Interviewer: What is the target?

Designer: A DUF1653 domain-containing protein from Clostridiaceae, possibly just one domain of it, paired with an 84-residue minibinder. The complexes are modelled, so every structure and binding outcome here is a prediction, not a measurement.

Interviewer: The target sequence is: MNRRIIPGGLYRHYKNKWYFVIGEARHTETDEVFVSYFPLYGEDPVLYVRPKTMFLEAIDPVNTNGLQKWRFLESDATEIDLKEKVELLHQSQVILHKMGLAIVED

The starting binder is: SEIDIEEVVETGDEKLIDKLVKEVSDAEKFKVLAKIALEMLDEKPEDVEKKLKVYKKIAKKFKKKFIKNYIKLGEEIVEKKKKQ

Backbone model:
């Protein structure tokens, strides 16, 4: 099964913290693909990038007591409560707005 | 705003929907969708599907980036309510 980056997706890091993914970005000099994302916790989250291969990689299950085998896991593959999912998705759009990234799509 | 979001969702009146979409500020659009989604979570299974239809109409008219994730979320809520 090939895992994909879902633009606008909610992802759980194996340390049990939630992140919002904006999408993929290509490094113009090296052609390496990065994932652009930010945390849904803390007071002033900043934009992060990480190589796509590292974002999607498996991790040693010892680090998660067998709960999660992936560094980042998309919310649909988790048991997230739907109320929490609504709240996280809304929070992500508030943060995008503060960053100046909340663009109207024509 | 004069618009009662609950009235819009209950009636599905196209004129009220258009007025809501016109009057809601860009910054508040996702707050409106989140409010409706939370109300759908508390709705009776037999009534939730008609609220989803209105929710999707509003979401599509907002035309925001990532709006598809809100549409999918509304559909997930209805699917969960049907499995009760």
């Amino acid at each position: 099964m090939n895992r994909r980056i879902i633009p606008g997706g909610l992802y759980r890091h194996y340390k049990n913290k939630w992140y919002f993914v904006i999408g993929e970005a290509r490094h113009t000099e090296t052609d390496e693909v990065f994932v652009s994302y930010f945390p849904l916790y803390g007071e002033d989250p900043v934009l992060y990038v990480r190589p796509k291969t590292m974002f999607l990689e498996a991790i040693d299950p010892v680090n998660t007591n067998g709960l999660q085998k992936w560094r980042f896991l998309e919310s649909d593959a988790t048991e997230i409560d739907l109320k929490e999912k609504v709240e996280l998705l809304h929070q992500s759009q508030v943060i995008l707005h503060k960053m100046g990234l909340a663009i109207v799509e024509d | 705003s004069e618009i009662d979001i609950e009235e819009v969702v209950e009636t599905g009146d196209e004129k009220l929907i258009d007025k809501l979409v016109k009057e809601v500020s860009d910054a508040e659009k996702f707050k409106v969708l989140a409010k409706i989604a939370l109300e759908m979570l508390d709705e009776k299974p037999e009534d939730v599907e008609k609220k989803l239809k209105v929710y999707k109409k509003i979401a599509k008219k907002f035309k925001k980036k990532f709006i598809k994730n809100y549409i999918k979320l509304g559909e997930e809520i209805v699917e969960k309510k049907k499995k009760q």

Where do they meet?

Designer: Mainly along the target's helix from L82 to H97, plus a patch around P7, G8, F20 and I22 and the loop from A102 to E105. The binder uses helices 3 and 5 and the loop before helix 5. Swaps are always in the binder, and the partners they touch are the target's. Each candidate is compared with the template, the best design so far.

Interviewer: Binder A34 touches target H90, K72 forms a salt bridge with D76, and L73 rests on K85 and V86. Do A34V, K72R and L73I strengthen the hold?

Designer: No, predicted binding weakens. V34 adds V86 and I73 adds L89, but R72 has no steady partner. The lost salt bridge may outweigh the extra packing.

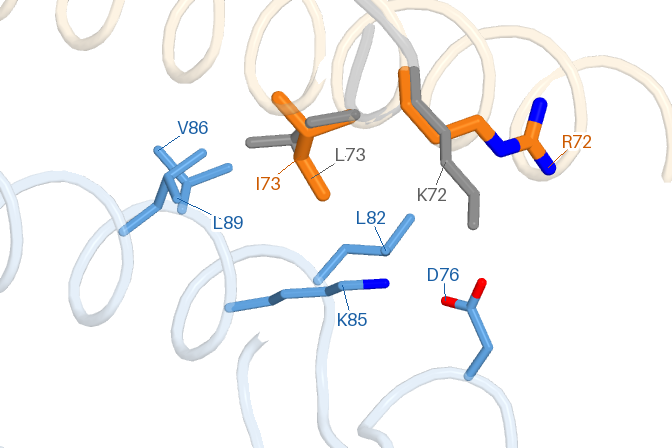
L73I and K72R near target D76, K85, V86 and L89, with old side chains gray, new ones orange and target residues blue. Each close-up shows one of several predicted models, with close polar atoms joined by dashes; only those that persist from model to model count as bonds in the text.

Interviewer: K64 grazes the target's A102 to E105 loop. Y70 lies against L89 and Q93 and hydrogen-bonds to the H90 backbone. Is the K64M, Y70F candidate stronger?

Designer: No, it is predicted to be about equivalent. M64 settles on V104, while F70 keeps the packing without the hydrogen bond, suggesting the ring matters more than its hydroxyl.

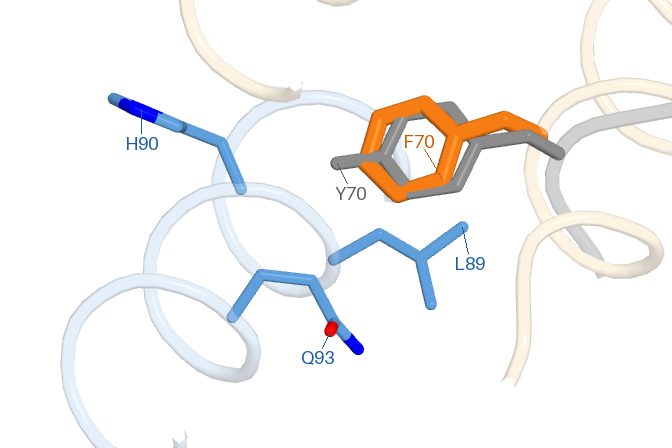
Y70F beside target L89, H90 and Q93.

Interviewer: K63 pairs backbones with target E105, next to K64. Binder E76 bridges to K85 but sits near the like-charged target D76. Explain what K63N, K64F and E76Y do.

Designer: They severely impair modelled binding. N63 still bonds to E105, F64 makes only glancing contact, and Y76 trades its salt bridge for packing on L82. K72's bridge and Y70's hydrogen bond also vanish, so lost polar contacts may be responsible.

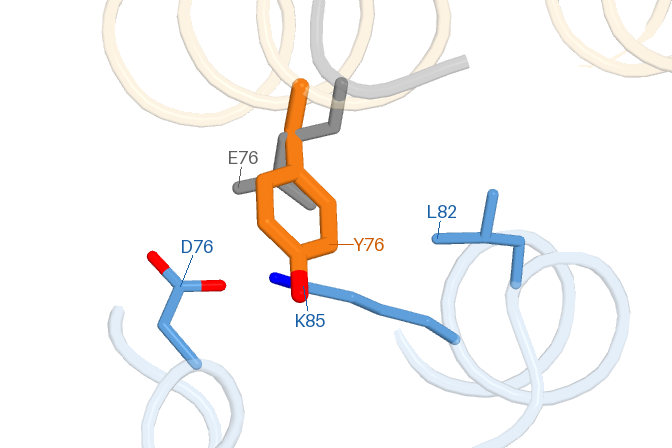
E76Y with target D76, L82 and K85.

Interviewer: F30 touches target Q93, K65 pairs backbones with I103, and N69 contacts L89 and bonds to the G8 backbone. What's the likely effect of F30Y, K65R and N69D?

Designer: Likely a large loss in binding. Y30 keeps Q93, R65 shifts to the L101 backbone, and D69 loses G8. Aspartate lacks asparagine's side-chain hydrogen-bond donor, which could explain that loss.

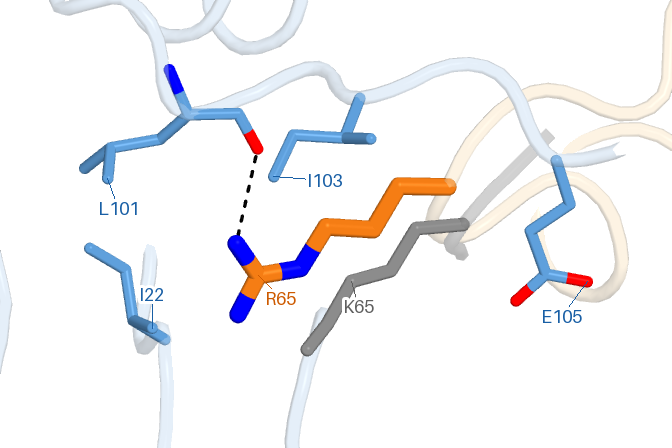
K65R with target I22, L101, I103 and E105.

Interviewer: V9 has no steady target contact, and E76 bridges to K85. Do V9I and E76L tighten binding?

Designer: No, it is predicted to weaken. I9 stays out of contact and L76 only brushes its neighbours. The salt bridge is probably worth more than relieving the repulsion from target D76.

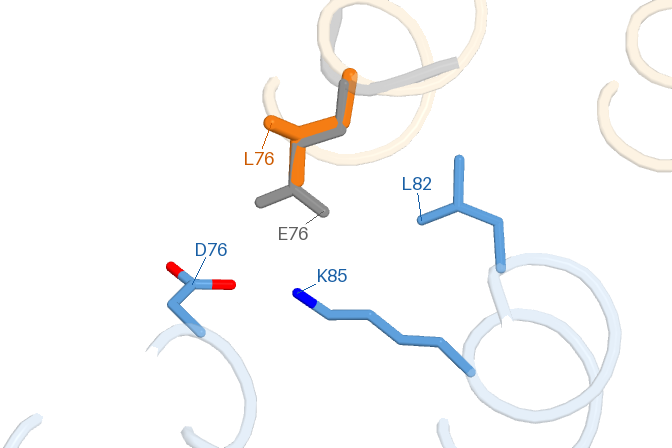
E76L with target D76, L82 and K85.

Interviewer: L41 sits on target L82 and K83, I77 skims L82 and V86, and E76 has its bridge. Is the L41R, E76Y, I77Q candidate stronger?

Designer: No, far weaker in prediction, with no reliable bound arrangement. Putting polar groups around the greasy L82 while removing the bridge is a plausible cause.

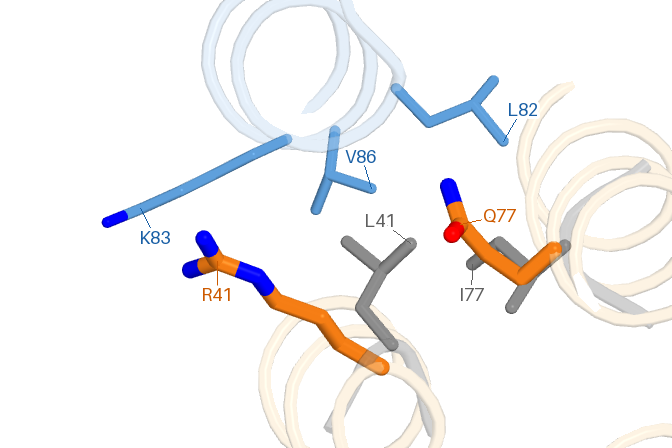
L41R and I77Q, overlaid on the template's pose, near target L82, K83 and V86.

Interviewer: L73 rests on target K85 and V86, K80 touches L82, and K81 has no steady partner. Explain what L73V, K80M and K81I do.

Designer: They enhance predicted binding, and this becomes the template. V73 adds L89, M80 keeps L82, and I81 stays out of contact. Binder L38 gains K83, and E76 gains L82. Compact valine and uncharged methionine may seat the helices better, though no swap can be credited alone.

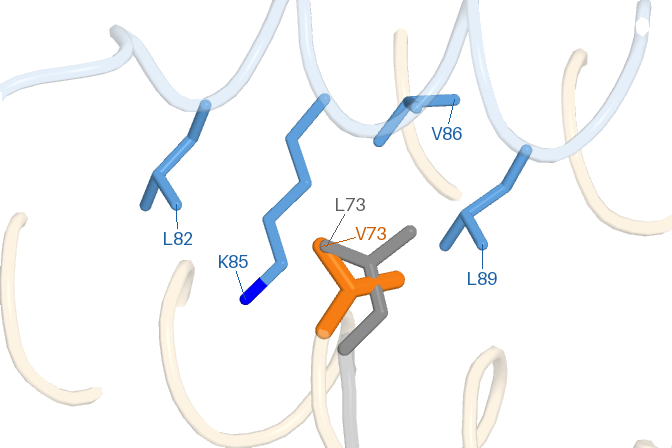
L73V among target L82, K85, V86 and L89.

Interviewer: K64 only skirts the target's loop, and M80 lies on L82. What's the likely effect of K64H and M80L?

Designer: Likely a loss. L80 keeps L82, and H64 hydrogen-bonds to Q93 and the A102 backbone. But the binder's backbone pairings with E105 and I103 disappear, so the new bonds may pull its loop out of register.

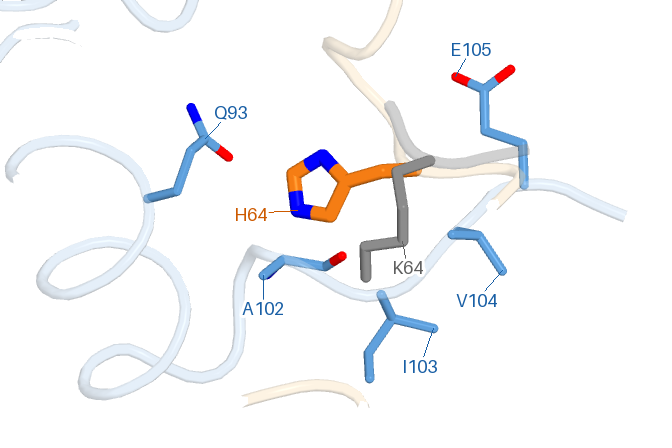
K64H with target Q93 and A102 through E105.

Interviewer: A27 touches target H97, F30 touches Q93, and D42 has no steady contact. Do A27I, F30A and D42E strengthen the hold?

Designer: No, predicted binding stays roughly where it was. I27 and A30 keep those partners, and E42 has none. The loop's backbone pairings go, perhaps offset by a salt bridge from K63 to target D106. Position 30 may not need a ring.

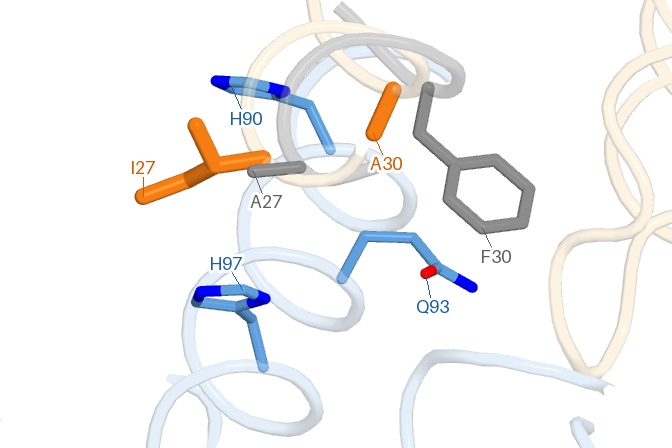
F30A and A27I with target H90, Q93 and H97.

Interviewer: N69 bonds to target G8, Y70 covers L89 and Q93, and E76 bridges to K85. Is the N69E, Y70N, E76K candidate stronger?

Designer: No, it is predicted to be far weaker and finds no convincing placement. It removes a hydrogen-bond donor and a ring and puts a positive charge by K85, any of which could hurt.

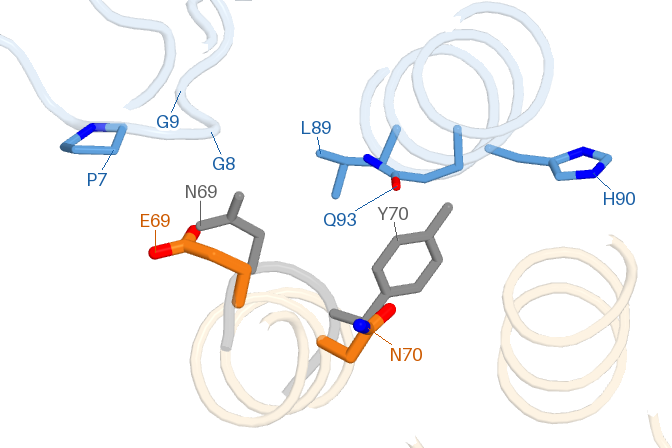
Y70N and N69E, overlaid on the template's pose, near target G8, L89, H90 and Q93.

Interviewer: A27 meets target H97, and V73 touches K85, V86 and L89. Explain what A27G and V73L do.

Designer: They impair modelled binding. G27 hardly reaches H97, and L73 loses L89. That fits a preference for valine, but glycine may also destabilize the binder's helix.

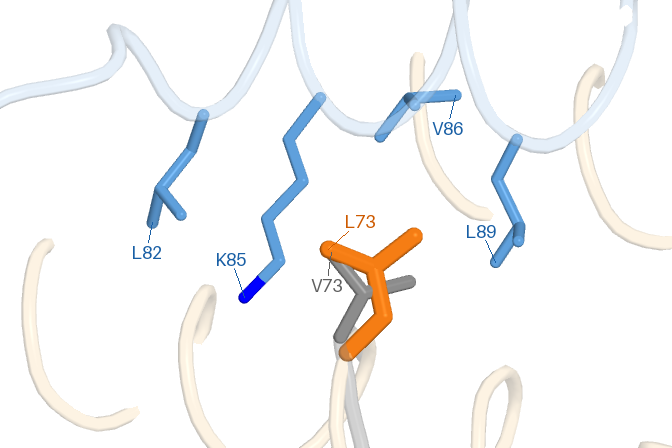
V73L among target L82, K85, V86 and L89.

Interviewer: With A27 against target H97, and Y70 bonded to the L89 and H90 backbone, what's the likely effect of A27I and Y70F?

Designer: Likely no real change. I27 keeps H97, and F70 lies against L89, H90 and Q93. Again the hydroxyl looks dispensable.

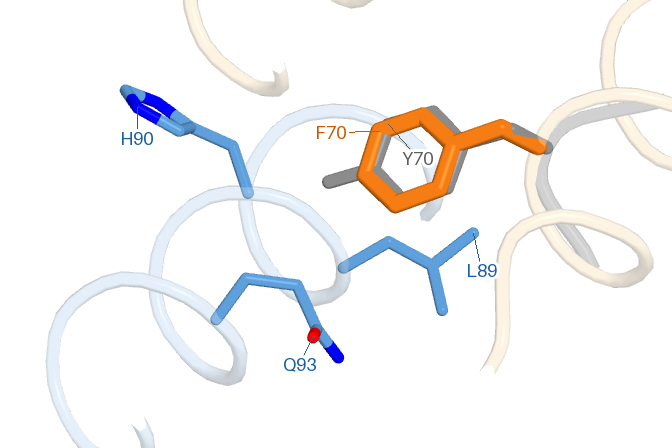
Y70F against target L89, H90 and Q93.

Interviewer: N69 bonds to the target's G8 backbone and touches L89, beside Y70 on the target helix. Do N69S and Y70F strengthen the hold?

Designer: Yes, predicted binding strengthens, and this becomes the template. S69 keeps both contacts, and F70 covers L89, H90 and Q93. Since Y70F appears in two neutral candidates, serine is the likelier contributor, perhaps as a smaller donor in a tight space, though it is never tried alone.

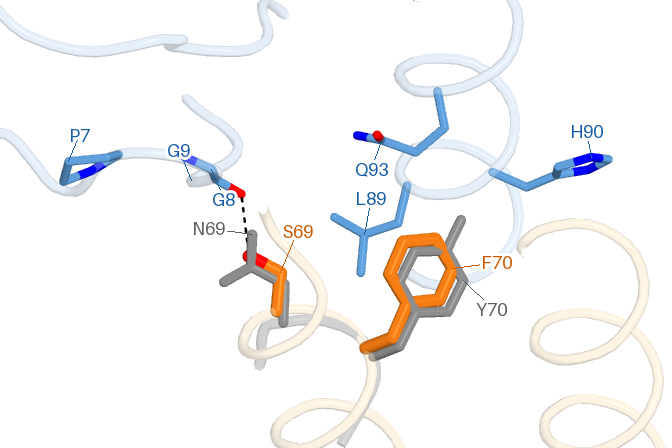
Y70F and N69S with target G8, L89, H90 and Q93.

Interviewer: A27 touches target H97, K31 touches H90, and F70 spans L89, H90 and Q93. Is the A27E, K31P, F70H candidate stronger?

Designer: No, much weaker in the model. E27 and P31 keep their partners, but H70 retains only L89. The smaller, more polar ring covers less, and proline may distort helix 3.

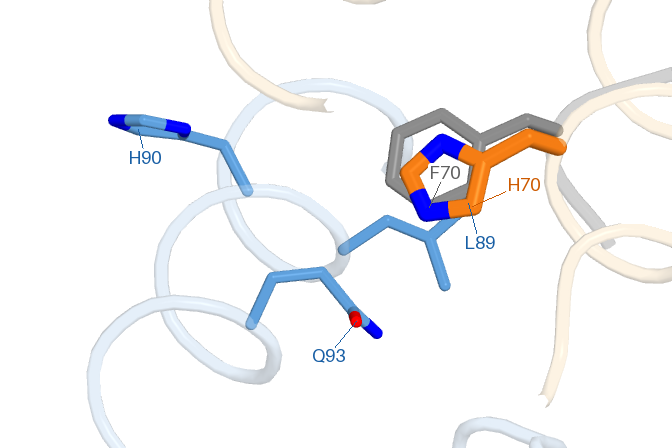
F70H with target L89, H90 and Q93.

Interviewer: F66 nestles among target P7, G8, F20, I22 and L96, while V73 sits on K85, V86 and L89. Explain what F66L and V73L do.

Designer: They badly impair predicted binding, leaving no trustworthy complex. V73L appears earlier in a milder loss, so I suspect leucine at 66 underfills that hydrophobic pocket.

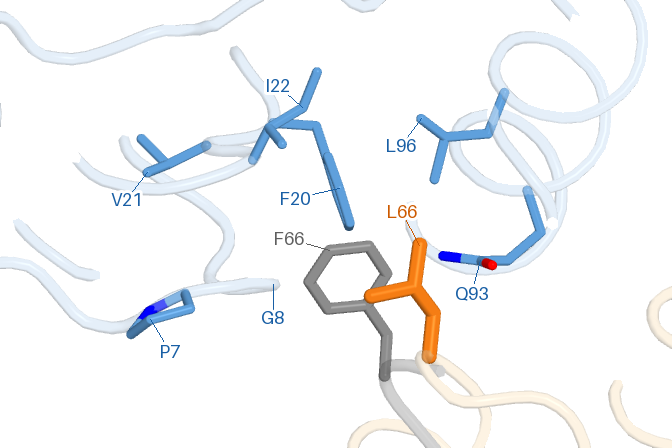
F66L among target P7, G8, F20, I22 and L96.

Interviewer: What's the likely effect of F66L and V73L together with A27I, at the contact with target H97?

Designer: Likely a large loss, again without a dependable pose. Extra bulk at 27 apparently cannot compensate for the other swaps.

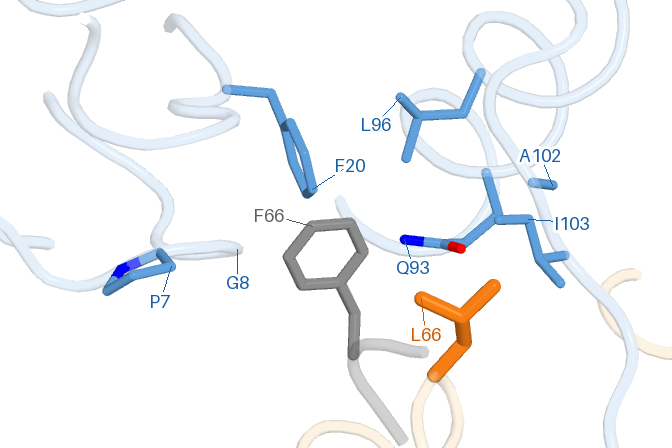
F66L near target P7, G8, F20 and L96.

Interviewer: K31 touches target H90, K72 bridges to D76, and I77 now rests on L82. Do K31M, K72A and I77Y strengthen the hold?

Designer: No, predicted binding falls sharply and the placement becomes uncertain. Alanine cannot form the bridge, and tyrosine may crowd L82, but there are no contacts to confirm either explanation.

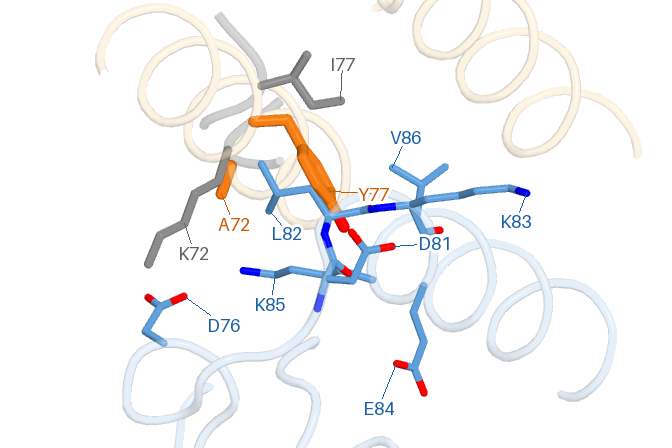
I77Y and K72A, overlaid on the template's pose, near target D76, L82, K85 and V86.

Interviewer: F30 touches target Q93, L38 lies on K83 and V86, and F66 fills its pocket. Is the F30Y, L38F, F66L candidate stronger?

Designer: No, it is predicted to be far weaker, with no credible docking. F66L is again suspect, though a ring at 38 could also crowd the target helix.

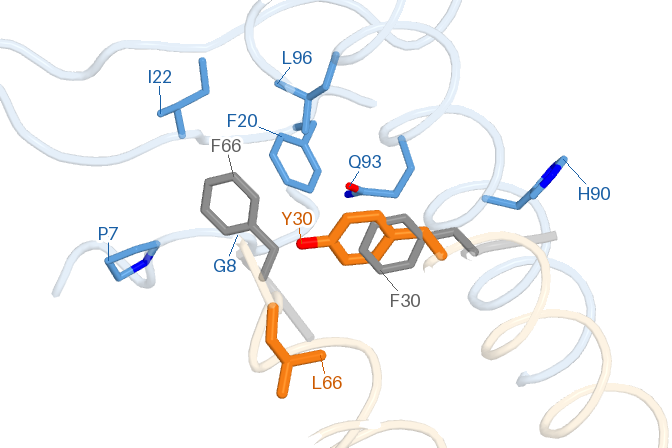
F66L and F30Y near target F20, I22, Q93 and L96.

Interviewer: K63 pairs with the target's E105 backbone, K64 grazes that loop, and E76 contacts L82 and K85. Explain what K63Q, K64R and E76F do.

Designer: They greatly impair modelled binding, and no clear pose emerges. The loop swaps are chemically mild, so losing the salt bridge seems the likelier cause.

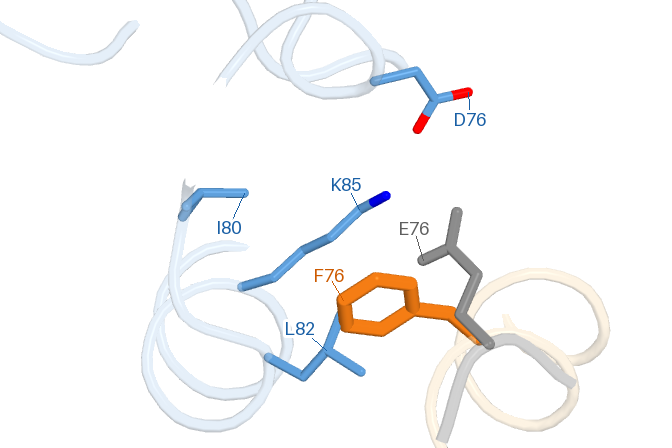
E76F, overlaid on the template's pose, near target D76, L82 and K85.

Interviewer: Which design comes out best?

Designer: The one carrying N69S, Y70F, L73V, K80M and K81I. Its interface is confidently modelled, and it is predicted to bind better than the start.

Its sequence is: SEIDIEEVVETGDEKLIDKLVKEVSDAEKFKVLAKIALEMLDEKPEDVEKKLKVYKKIAKKFKKKFIKSFIKVGEEIVEMIKKQ

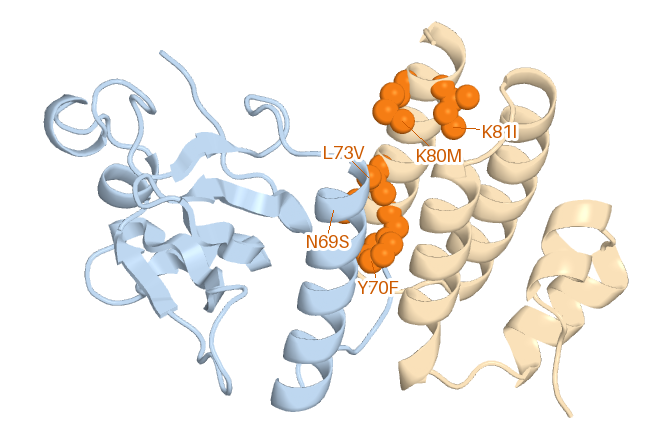
The whole final complex, with the target pale blue, the binder pale orange and side chains that differ from the start as orange spheres.

Interviewer: So what does this target want from a binder?

Designer: The predictions favor phenylalanine at binder position 66 for the pocket around target F20 and I22, a small hydrogen-bond donor at 69 for the G8 backbone, and phenylalanine or tyrosine at 70 across L89 and Q93. Along the target's L82 to L89 stretch, they favor nonpolar side chains: A37, L38, L41, V73, I77 and M80. Binder K72 and E76 supply opposite charges for target D76 and K85, while positions 27 and 30 look more forgiving.

They disfavor shrinking F66, putting an acid at 69, giving up either salt bridge, and placing glycine or proline in helix 3. Because the swaps come in groups, these preferences are inferences, and the most repeated is to keep E76: every candidate replacing it is predicted to bind worse.